The target is the transcriptional regulator MraZ.

Target sequence: MVNKGRKRNSRLHRMDQKGRVAIPFSIRRDLRYGELLYLTKGLDPCIYVYTEEEWKKLIARFEEASLGKTSVRKKIRKIMGEVEEVEIDPQGRIRIPSHLAQYAGLEDQCFFARMPRWFEIWNPEKYREYMEESEDEEEIEEFPL

Starting binder sequence: MSKEEEWFKARANAIIVLIILRLVDSMKEKSPEELKKLLEEILEEAKKRLSPEMFKRVEEQAAPLANEIIEGLEELEEKRKSS

Predicted starting complex, target first:
């Protein structure tokens, strides 16, 4: 039986009608007002969020792979899709672009999950279903990060 | 485009990115020949784990891109040998 104390809801925040949501302190502690975050579609039905530092590292790895070939660079950018830059406002909130919210199926609440090099924004019900279904399905492990 | 199609395409693209990153992370340690073998191993693993439809989409984009990257490395190595 899981403890239902105050901290259970610390990663569950409401998104307003303009798509703004506060980043939980447990995730935001190393982030600052005005800092840029980079939002992409996740492997699962969620949004991946990279800090500017982590995003620059990812881009550098892709630039290394291109070896000066424009064709490779273009293919990588096309596959990475629509990366959205968002700024953290003075209240510690970000505005989630509507197409990403639609992709992740976000409604009025967002669940924030921490990963080693990014964090994720989920519809809470989809996250719960995802965690429950992993026990009964063919396991699909993520490739190396 | 339906929500399911959009999700399928986005997931395929994420998998392709992961495959390419795995090759990139190995480029400092592996020769072009070893990278080709690694790519074969990655794609075989993906074939076992992904649905046939997802694997087909992933392979169609990941394999040509990975081979272009490896060819670029081969070209650099040939320049070093000829100098």

All structures and binding outcomes here are computational predictions, and none has been measured.

## Variant 1

What happens on changing the binder's asparagine 13 to leucine and glutamine 61 to leucine, in helices 1 and 3?

Result: Predicted binding is much weaker, and the starting design remains the running best. Asn13 originally rests against target Ile79, which binder Gln61 only grazes. The variant cannot be placed reliably on the target, so contacts cannot explain the loss.

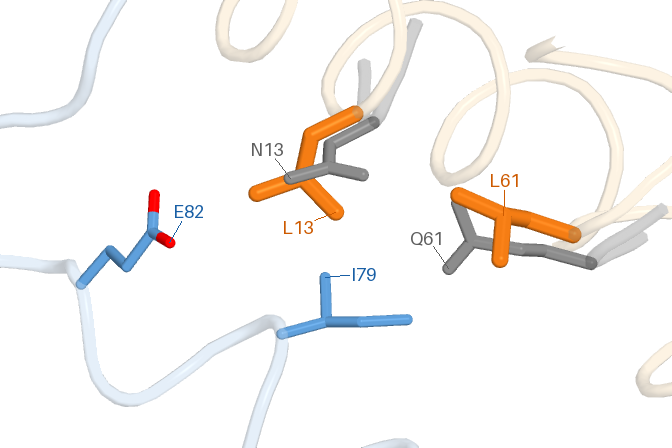
Asparagine 13 to leucine and glutamine 61 to leucine near target Ile79 and Glu82, with old side chains gray, new ones orange and target residues blue. Each close-up shows one of several predicted models, with close polar atoms joined by dashes; the discussion ignores those that don't recur across predictions.

## Variant 2

How does the binder fare with tryptophan 7 to tyrosine and alanine 14 to methionine, both in helix 1?

Result: It is expected to be a stronger binder and becomes the running best. Tyr7 keeps target Pro45 but trades Asp44 for Tyr103, hydrogen bonding to its backbone. The longer Met14 reaches beyond target Leu43 to Tyr48. Either change could be responsible.

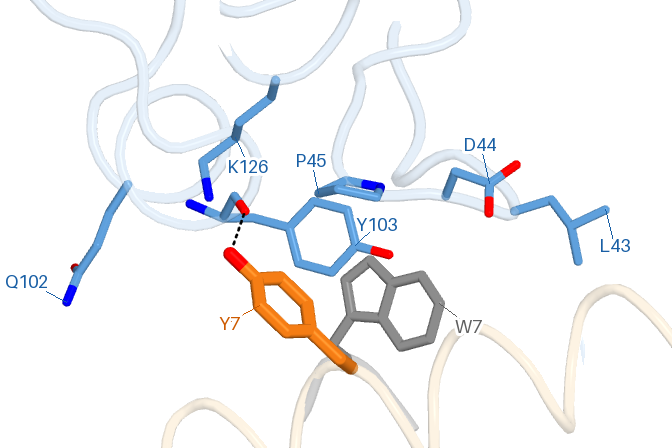
Tryptophan 7 to tyrosine, with target Asp44, Pro45 and Tyr103.

## Variant 3

What does leucine 18 to lysine do in the binder's helix 1?

Result: Predicted binding is about the same, and the change is not kept. Leu18 lies against target Phe143 and Leu145, which lysine only brushes. A new salt bridge from binder Arg49 to target Glu139 may compensate, or this hydrophobic contact may matter little.

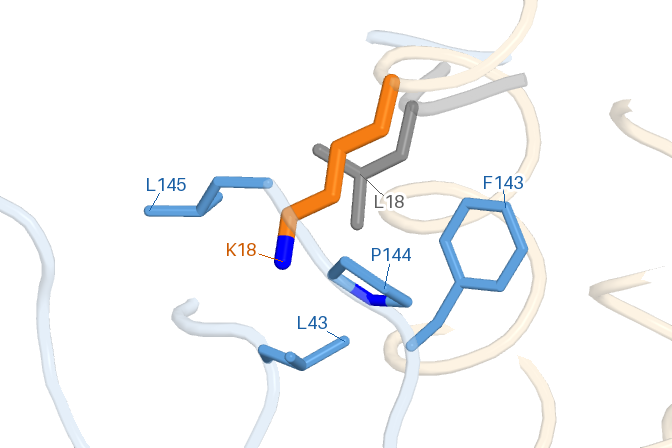
Leucine 18 to lysine, with target Leu43, Phe143 and Leu145.

## Variant 4

What follows from methionine 14 to tryptophan and leucine 18 to methionine in binder helix 1, plus phenylalanine 55 to tyrosine and glutamate 78 to arginine in helix 3?

Result: Predicted binding is stronger, and all four changes enter the running best. Trp14 retains target Leu43 and Tyr48, adds Gly42 and Tyr50, and hydrogen bonds to the Lys41 backbone. Met18 keeps target Leu145 but leaves Phe143. Binder positions 55 and 78 make no steady contact before or after. The broad tryptophan ring is a plausible contributor, though its effect is not isolated.

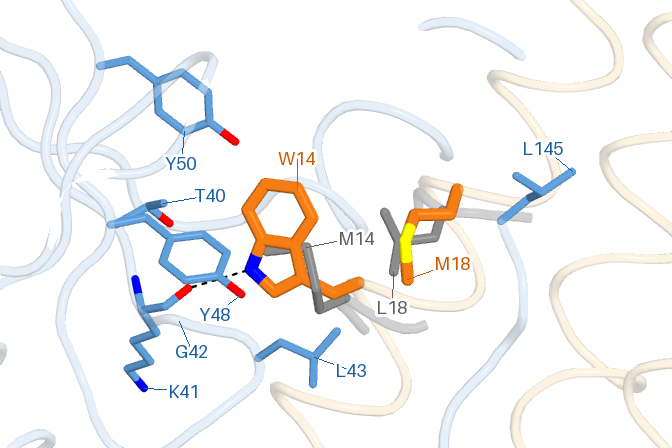
Methionine 14 to tryptophan and leucine 18 to methionine, with target Lys41, Leu43, Tyr48, Tyr50 and Leu145.

## Variant 5

What is the effect of tyrosine 7 to arginine in the binder?

Result: Predicted binding is weaker. Arginine still meets target Pro45 and Tyr103, but loses the backbone hydrogen bond and brings positive charge near target Lys126, a likely source of repulsion. Binder Lys3 also loses its hydrogen bond to the target's Gln102 backbone.

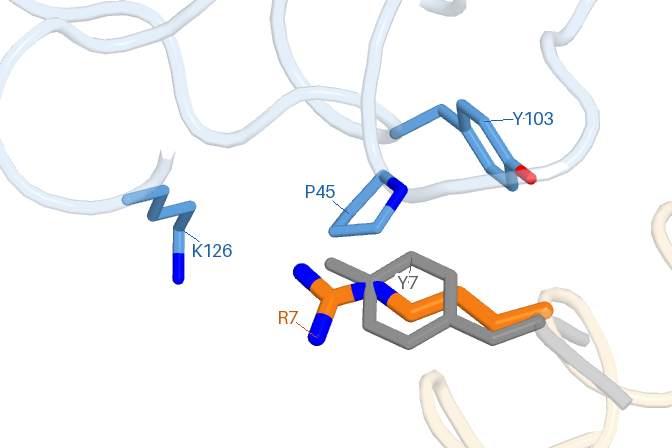
Tyrosine 7 to arginine, with target Pro45, Tyr103 and Lys126.

## Variant 6

How does arginine 11 to histidine, in binder helix 1, compare with the running best?

Result: This variant is expected to be a much weaker binder. Histidine stays against target Leu43 and hydrogen bonds to its backbone, but arginine's salt bridge to target Asp44 disappears, as does binder Lys3's hydrogen bond. A shorter, mostly neutral side chain seems a poor partner for this acidic site.

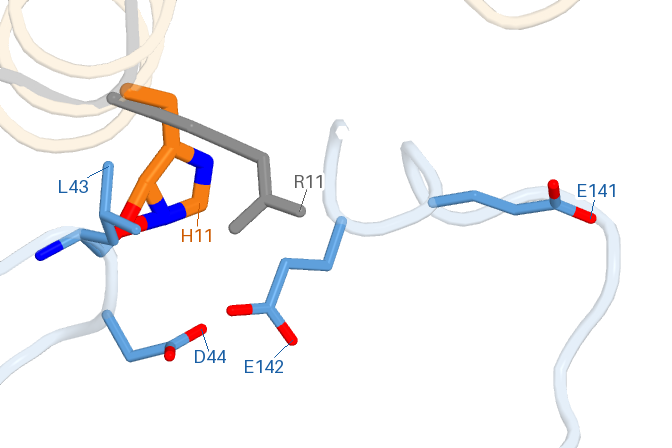
Arginine 11 to histidine, with target Leu43 and Asp44.

## Variant 7

What if the binder's change is tyrosine 7 to glycine?

Result: Weaker binding is predicted. Without the ring, position 7 loses target Pro45 and scarcely reaches Tyr103, and the hydrogen bonds from binder Tyr7 and Lys3 vanish. Glycine may also loosen the helix.

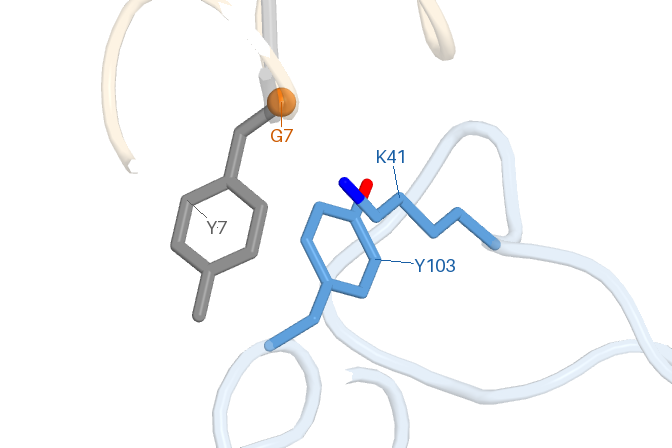
Tyrosine 7 to glycine, with target Lys41 and Tyr103 and the old binder laid onto the new pose.

## Variant 8

And what of arginine 11 to glycine in the binder?

Result: Predicted binding is weaker. Glycine hardly contacts target Leu43 and forms no salt bridge with Asp44. Both replacements for Arg11 lose that bridge, suggesting it matters, although the contacts do not explain why histidine fares worse than glycine.

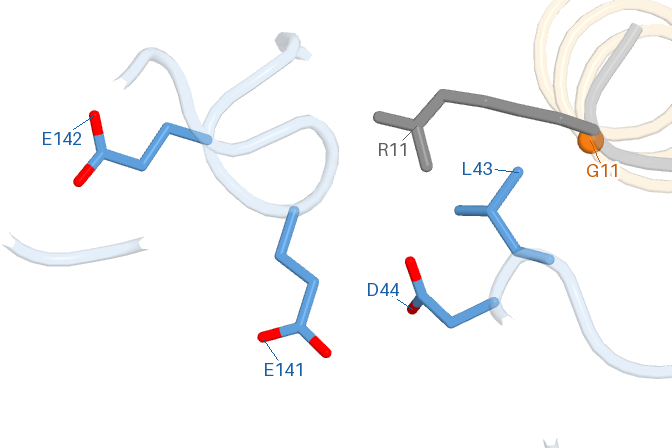
Arginine 11 to glycine, with target Leu43 and Asp44.

## Variant 9

What comes of alanine 10 to glutamine in binder helix 1, with glutamate 45 to arginine in helix 2?

Result: Predicted binding is essentially unchanged, so the running best stands. Gln10 preserves alanine's contact with target Tyr103 and adds contact with Lys41, including a backbone hydrogen bond. Neither residue at binder position 45 engages the target steadily. An extra hydrogen bond need not help, perhaps because it replaces one to water.

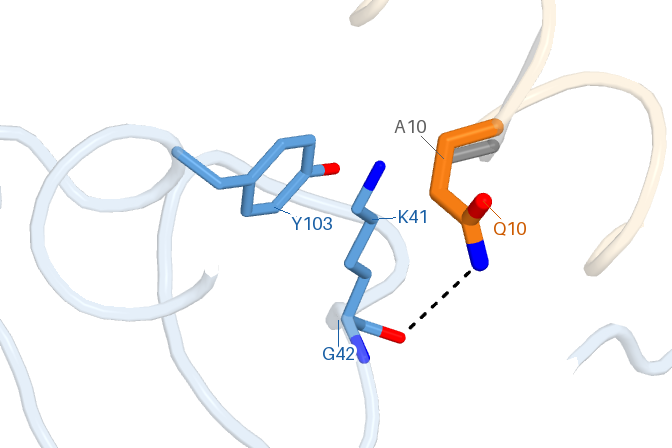
Alanine 10 to glutamine, with target Lys41 and Tyr103.

## Variant 10

What does valine 17 to leucine do, midway along binder helix 1?

Result: The variant is expected to be a stronger binder and becomes the running best. Valine contacts only target Phe62, while leucine also reaches Ile79 and Met80. The longer side chain probably fills this hydrophobic patch more completely, and leucine generally suits a helix better.

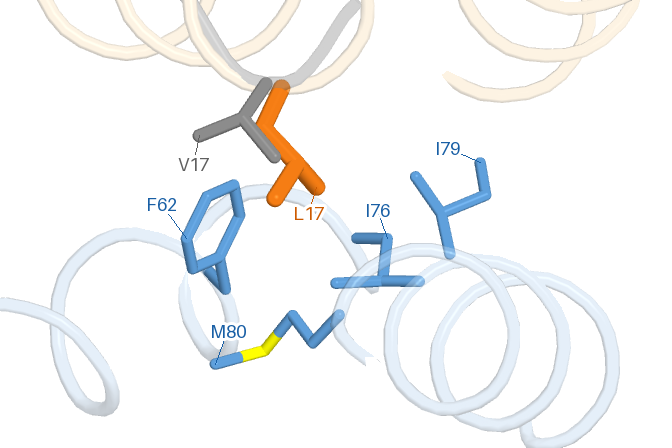
Valine 17 to leucine, with target Phe62, Ile79 and Met80.

## Variant 11

How do tyrosine 7 to arginine and leucine 21 to histidine act together in binder helix 1?

Result: Predicted binding is weaker. Arg7 keeps target Pro45 but loses Tyr103. His21 stays by target Arg61 and meets Leu145, abandoning leucine's hydrophobic partners Leu58 and Phe62. Since Arg7 alone was already unfavorable, histidine's share is uncertain.

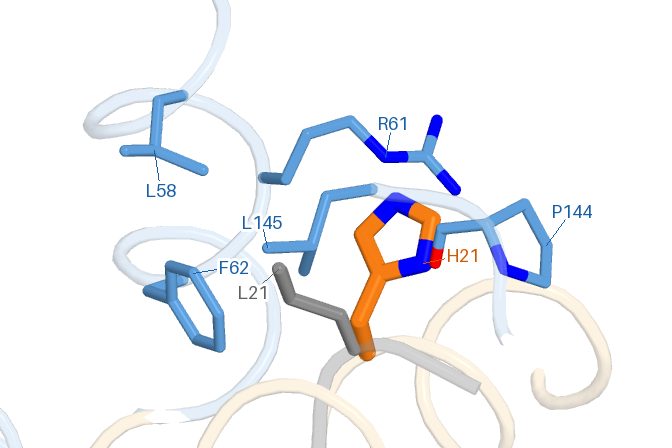
Leucine 21 to histidine, with target Leu58, Arg61, Phe62 and Leu145.

## Variant 12

What happens with glutamate 6 to tyrosine in binder helix 1 and alanine 46 to tyrosine in helix 2?

Result: Much weaker binding is predicted. Tyr6 still touches target Tyr103 but cannot form glutamate's salt bridge to Lys41. Tyr46 loses alanine's contact with target Phe143, and binder Trp14 slips away from target Tyr50. Lost charge pairing, poorly accommodated bulk or both could be the cause.

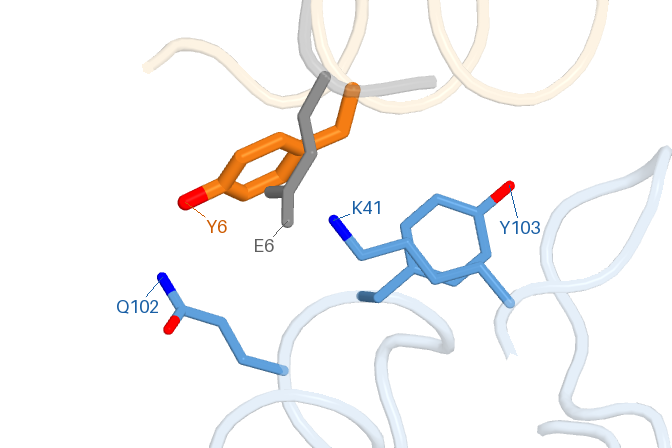
Glutamate 6 to tyrosine, with target Lys41 and Tyr103.

## Variant 13

How does the binder respond to tyrosine 7 to histidine, leucine 21 to valine, glutamine 61 to alanine and leucine 65 to methionine?

Result: It is expected to be a much weaker binder. His7 keeps target Pro45 and Tyr103, adding Asp44 and a hydrogen bond to the Leu43 backbone. The shorter Val21 loses target Leu58. In helix 3, Ala61 gives up a faint contact with target Ile79, and Met65 trades target Val72 for Ile76. Poorer hydrophobic fit may outweigh the gains, but no single change can be blamed.

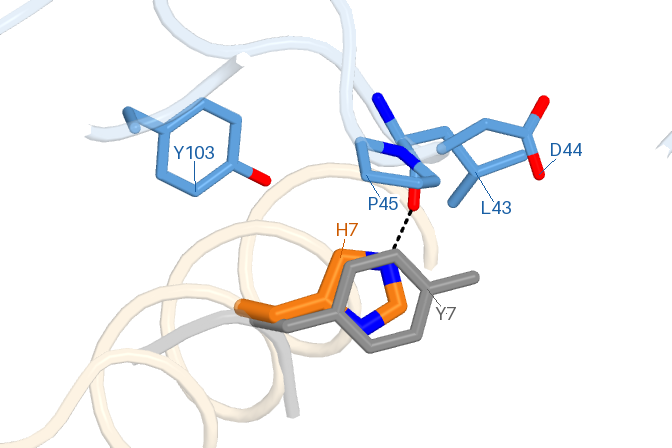
Tyrosine 7 to histidine, with target Leu43, Asp44, Pro45 and Tyr103.

## Variant 14

What does leucine 21 to glutamine do to the binder?

Result: Predicted binding is weaker. Glutamine retains target Arg61 but loses Leu58 and Phe62, suggesting that a polar amide suits this nonpolar surface poorly. Histidine and valine also lost Leu58, so both reach and hydrophobicity appear to count.

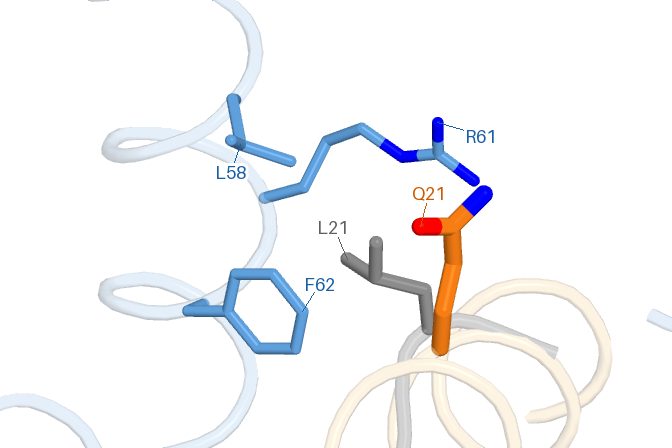
Leucine 21 to glutamine, with target Leu58, Arg61 and Phe62.

## Variant 15

What about leucine 65 to methionine alone, in binder helix 3?

Result: The prediction is for weaker binding. Methionine keeps target Lys75 but loses Val72, as it did in variant 13. Both side chains are hydrophobic, so leucine's branched shape may be what fits here.

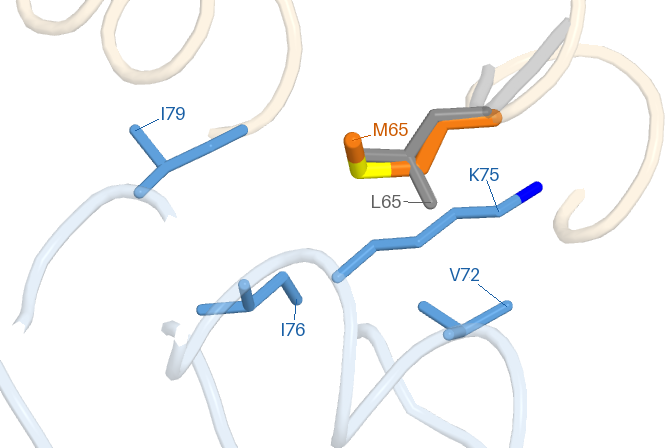
Leucine 65 to methionine, with target Val72 and Lys75.

## Variant 16

What follows from tyrosine 7 to arginine, tryptophan 14 to leucine, methionine 18 to phenylalanine and arginine 22 to serine, all in binder helix 1?

Result: This is expected to be a weaker binder. Arg7 again sits near the like charge of target Lys126. Leu14 loses target Tyr48, Tyr50 and the hydrogen bond to Lys41. Phe18 trades target Leu43 for Phe143 and Pro144, while Ser22 loses Pro144. The outcome fits a preference for a large residue at position 14, but Arg7 could account for it too.

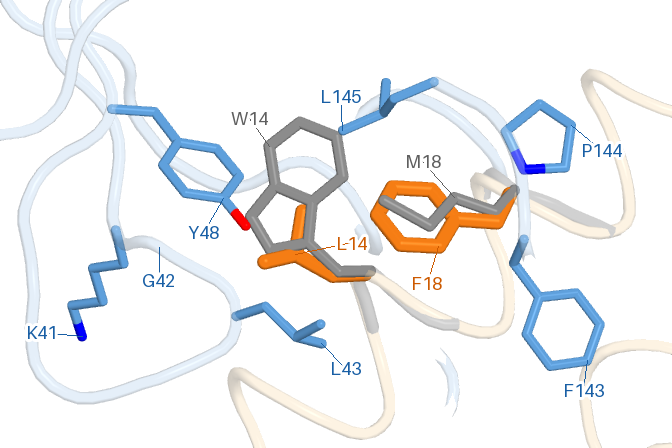
Tryptophan 14 to leucine and methionine 18 to phenylalanine, with target Lys41, Leu43, Tyr48, Phe143 and Pro144.

## Variant 17

What is the effect of arginine 49 to methionine in binder helix 2, with glutamate 68 to phenylalanine in helix 3?

Result: Predicted binding is weaker. Met49 exchanges a salt bridge to target Glu142 for contact with Phe143 and Pro144. Phe68 keeps target Val72 but loses glutamate's hydrogen bond to Ser71 and salt bridge to Lys75. Nonpolar contact apparently fails to make up for one or both lost charges.

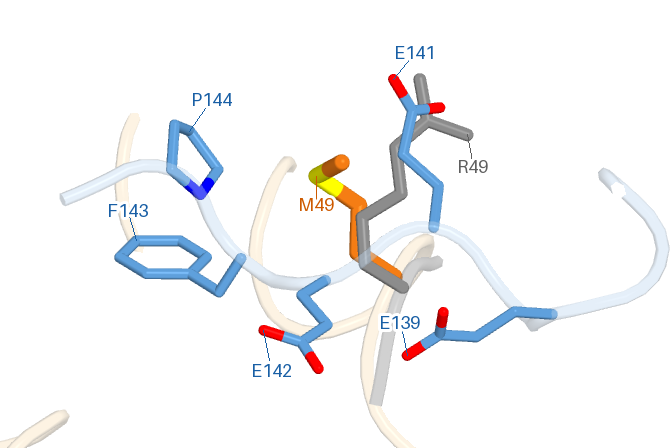
Arginine 49 to methionine, with target Glu142, Phe143 and Pro144.

## Variant 18

How does the binder fare with tyrosine 7 to tryptophan and alanine 10 to glutamine?

Result: Predicted binding is about level, and neither change is kept. Trp7 retains target Pro45 and Tyr103, adding Lys126 and a hydrogen bond to the Tyr103 backbone. Gln10 adds target Lys41, while binder Trp14 loses target Tyr50. Either large aromatic ring seems acceptable at position 7.

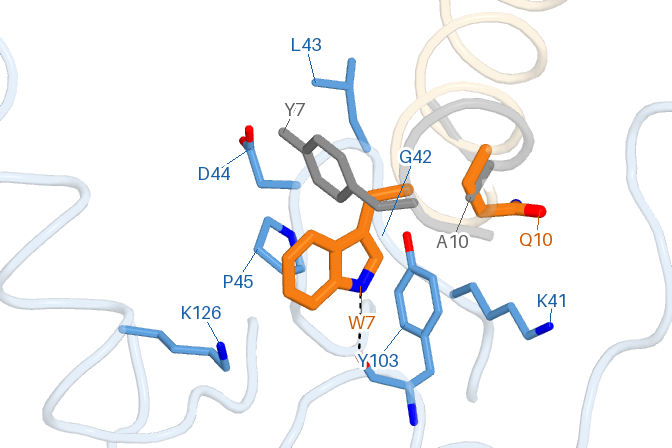
Tyrosine 7 to tryptophan and alanine 10 to glutamine, with target Lys41, Pro45, Tyr103 and Lys126.

## Variant 19

What comes of the binder changes glutamate 6 to tryptophan, methionine 18 to leucine, isoleucine 20 to aspartate and glutamate 68 to histidine?

Result: Predicted binding is much weaker, with no dependable placement on the target. The changes remove salt bridges to target Lys41 and Lys75, alter the residue facing Leu43 and Leu145, and put a charge where Ile20 met target Phe62. Burying that charge could be costly, but without a reliable structure the cause stays open.

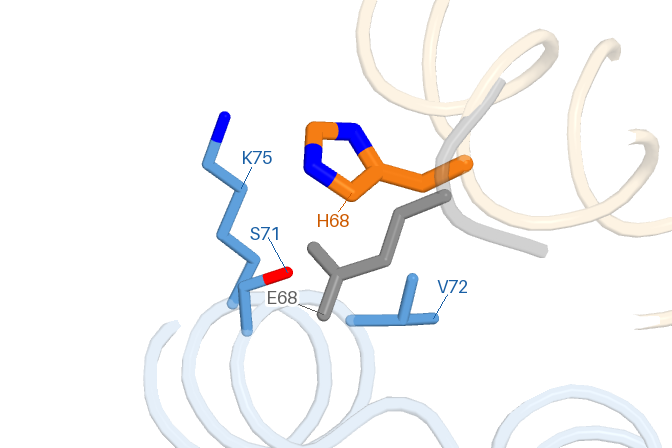
Glutamate 68 to histidine, with target Ser71, Val72 and Lys75.

## What the predictions favor

The best design overall is variant 10, which is expected to be a much stronger binder than the start. It carries Tyr7, Trp14, Leu17, Met18, Tyr55 and Arg78.

Final binder sequence: MSKEEEYFKARANWIILMIILRLVDSMKEKSPEELKKLLEEILEEAKKRLSPEMYKRVEEQAAPLANEIIEGLEELERKRKSS

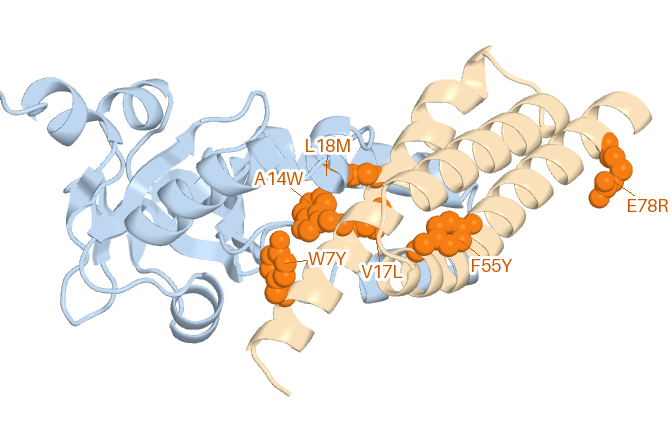
The final complex, with the target pale blue, the binder pale orange and side chains that differ from the start as orange spheres.

The predictions favor a largely hydrophobic face on binder helix 1. Leu17 covers target Phe62, Ile79 and Met80, and Leu21 covers target Leu58 and Phe62. Binder position 7 suits a large aromatic against target Pro45 and Tyr103, and position 14 probably suits tryptophan against target Leu43, Tyr48 and Tyr50. In helix 3, binder Leu65 is preferred to methionine beside target Val72. Binder positions 10 and 18 appear more tolerant.

Around this face, the predictions favor complementary charges, most clearly binder Arg11 with target Asp44. Binder Glu6, Arg49 and Glu68, paired with target Lys41, Glu142 and Lys75 respectively, also look worth keeping, though they were changed only in combinations.

They argue against arginine or glycine at binder position 7, histidine or glycine at 11, a polar side chain at 21, and trading salt bridges for nonpolar bulk.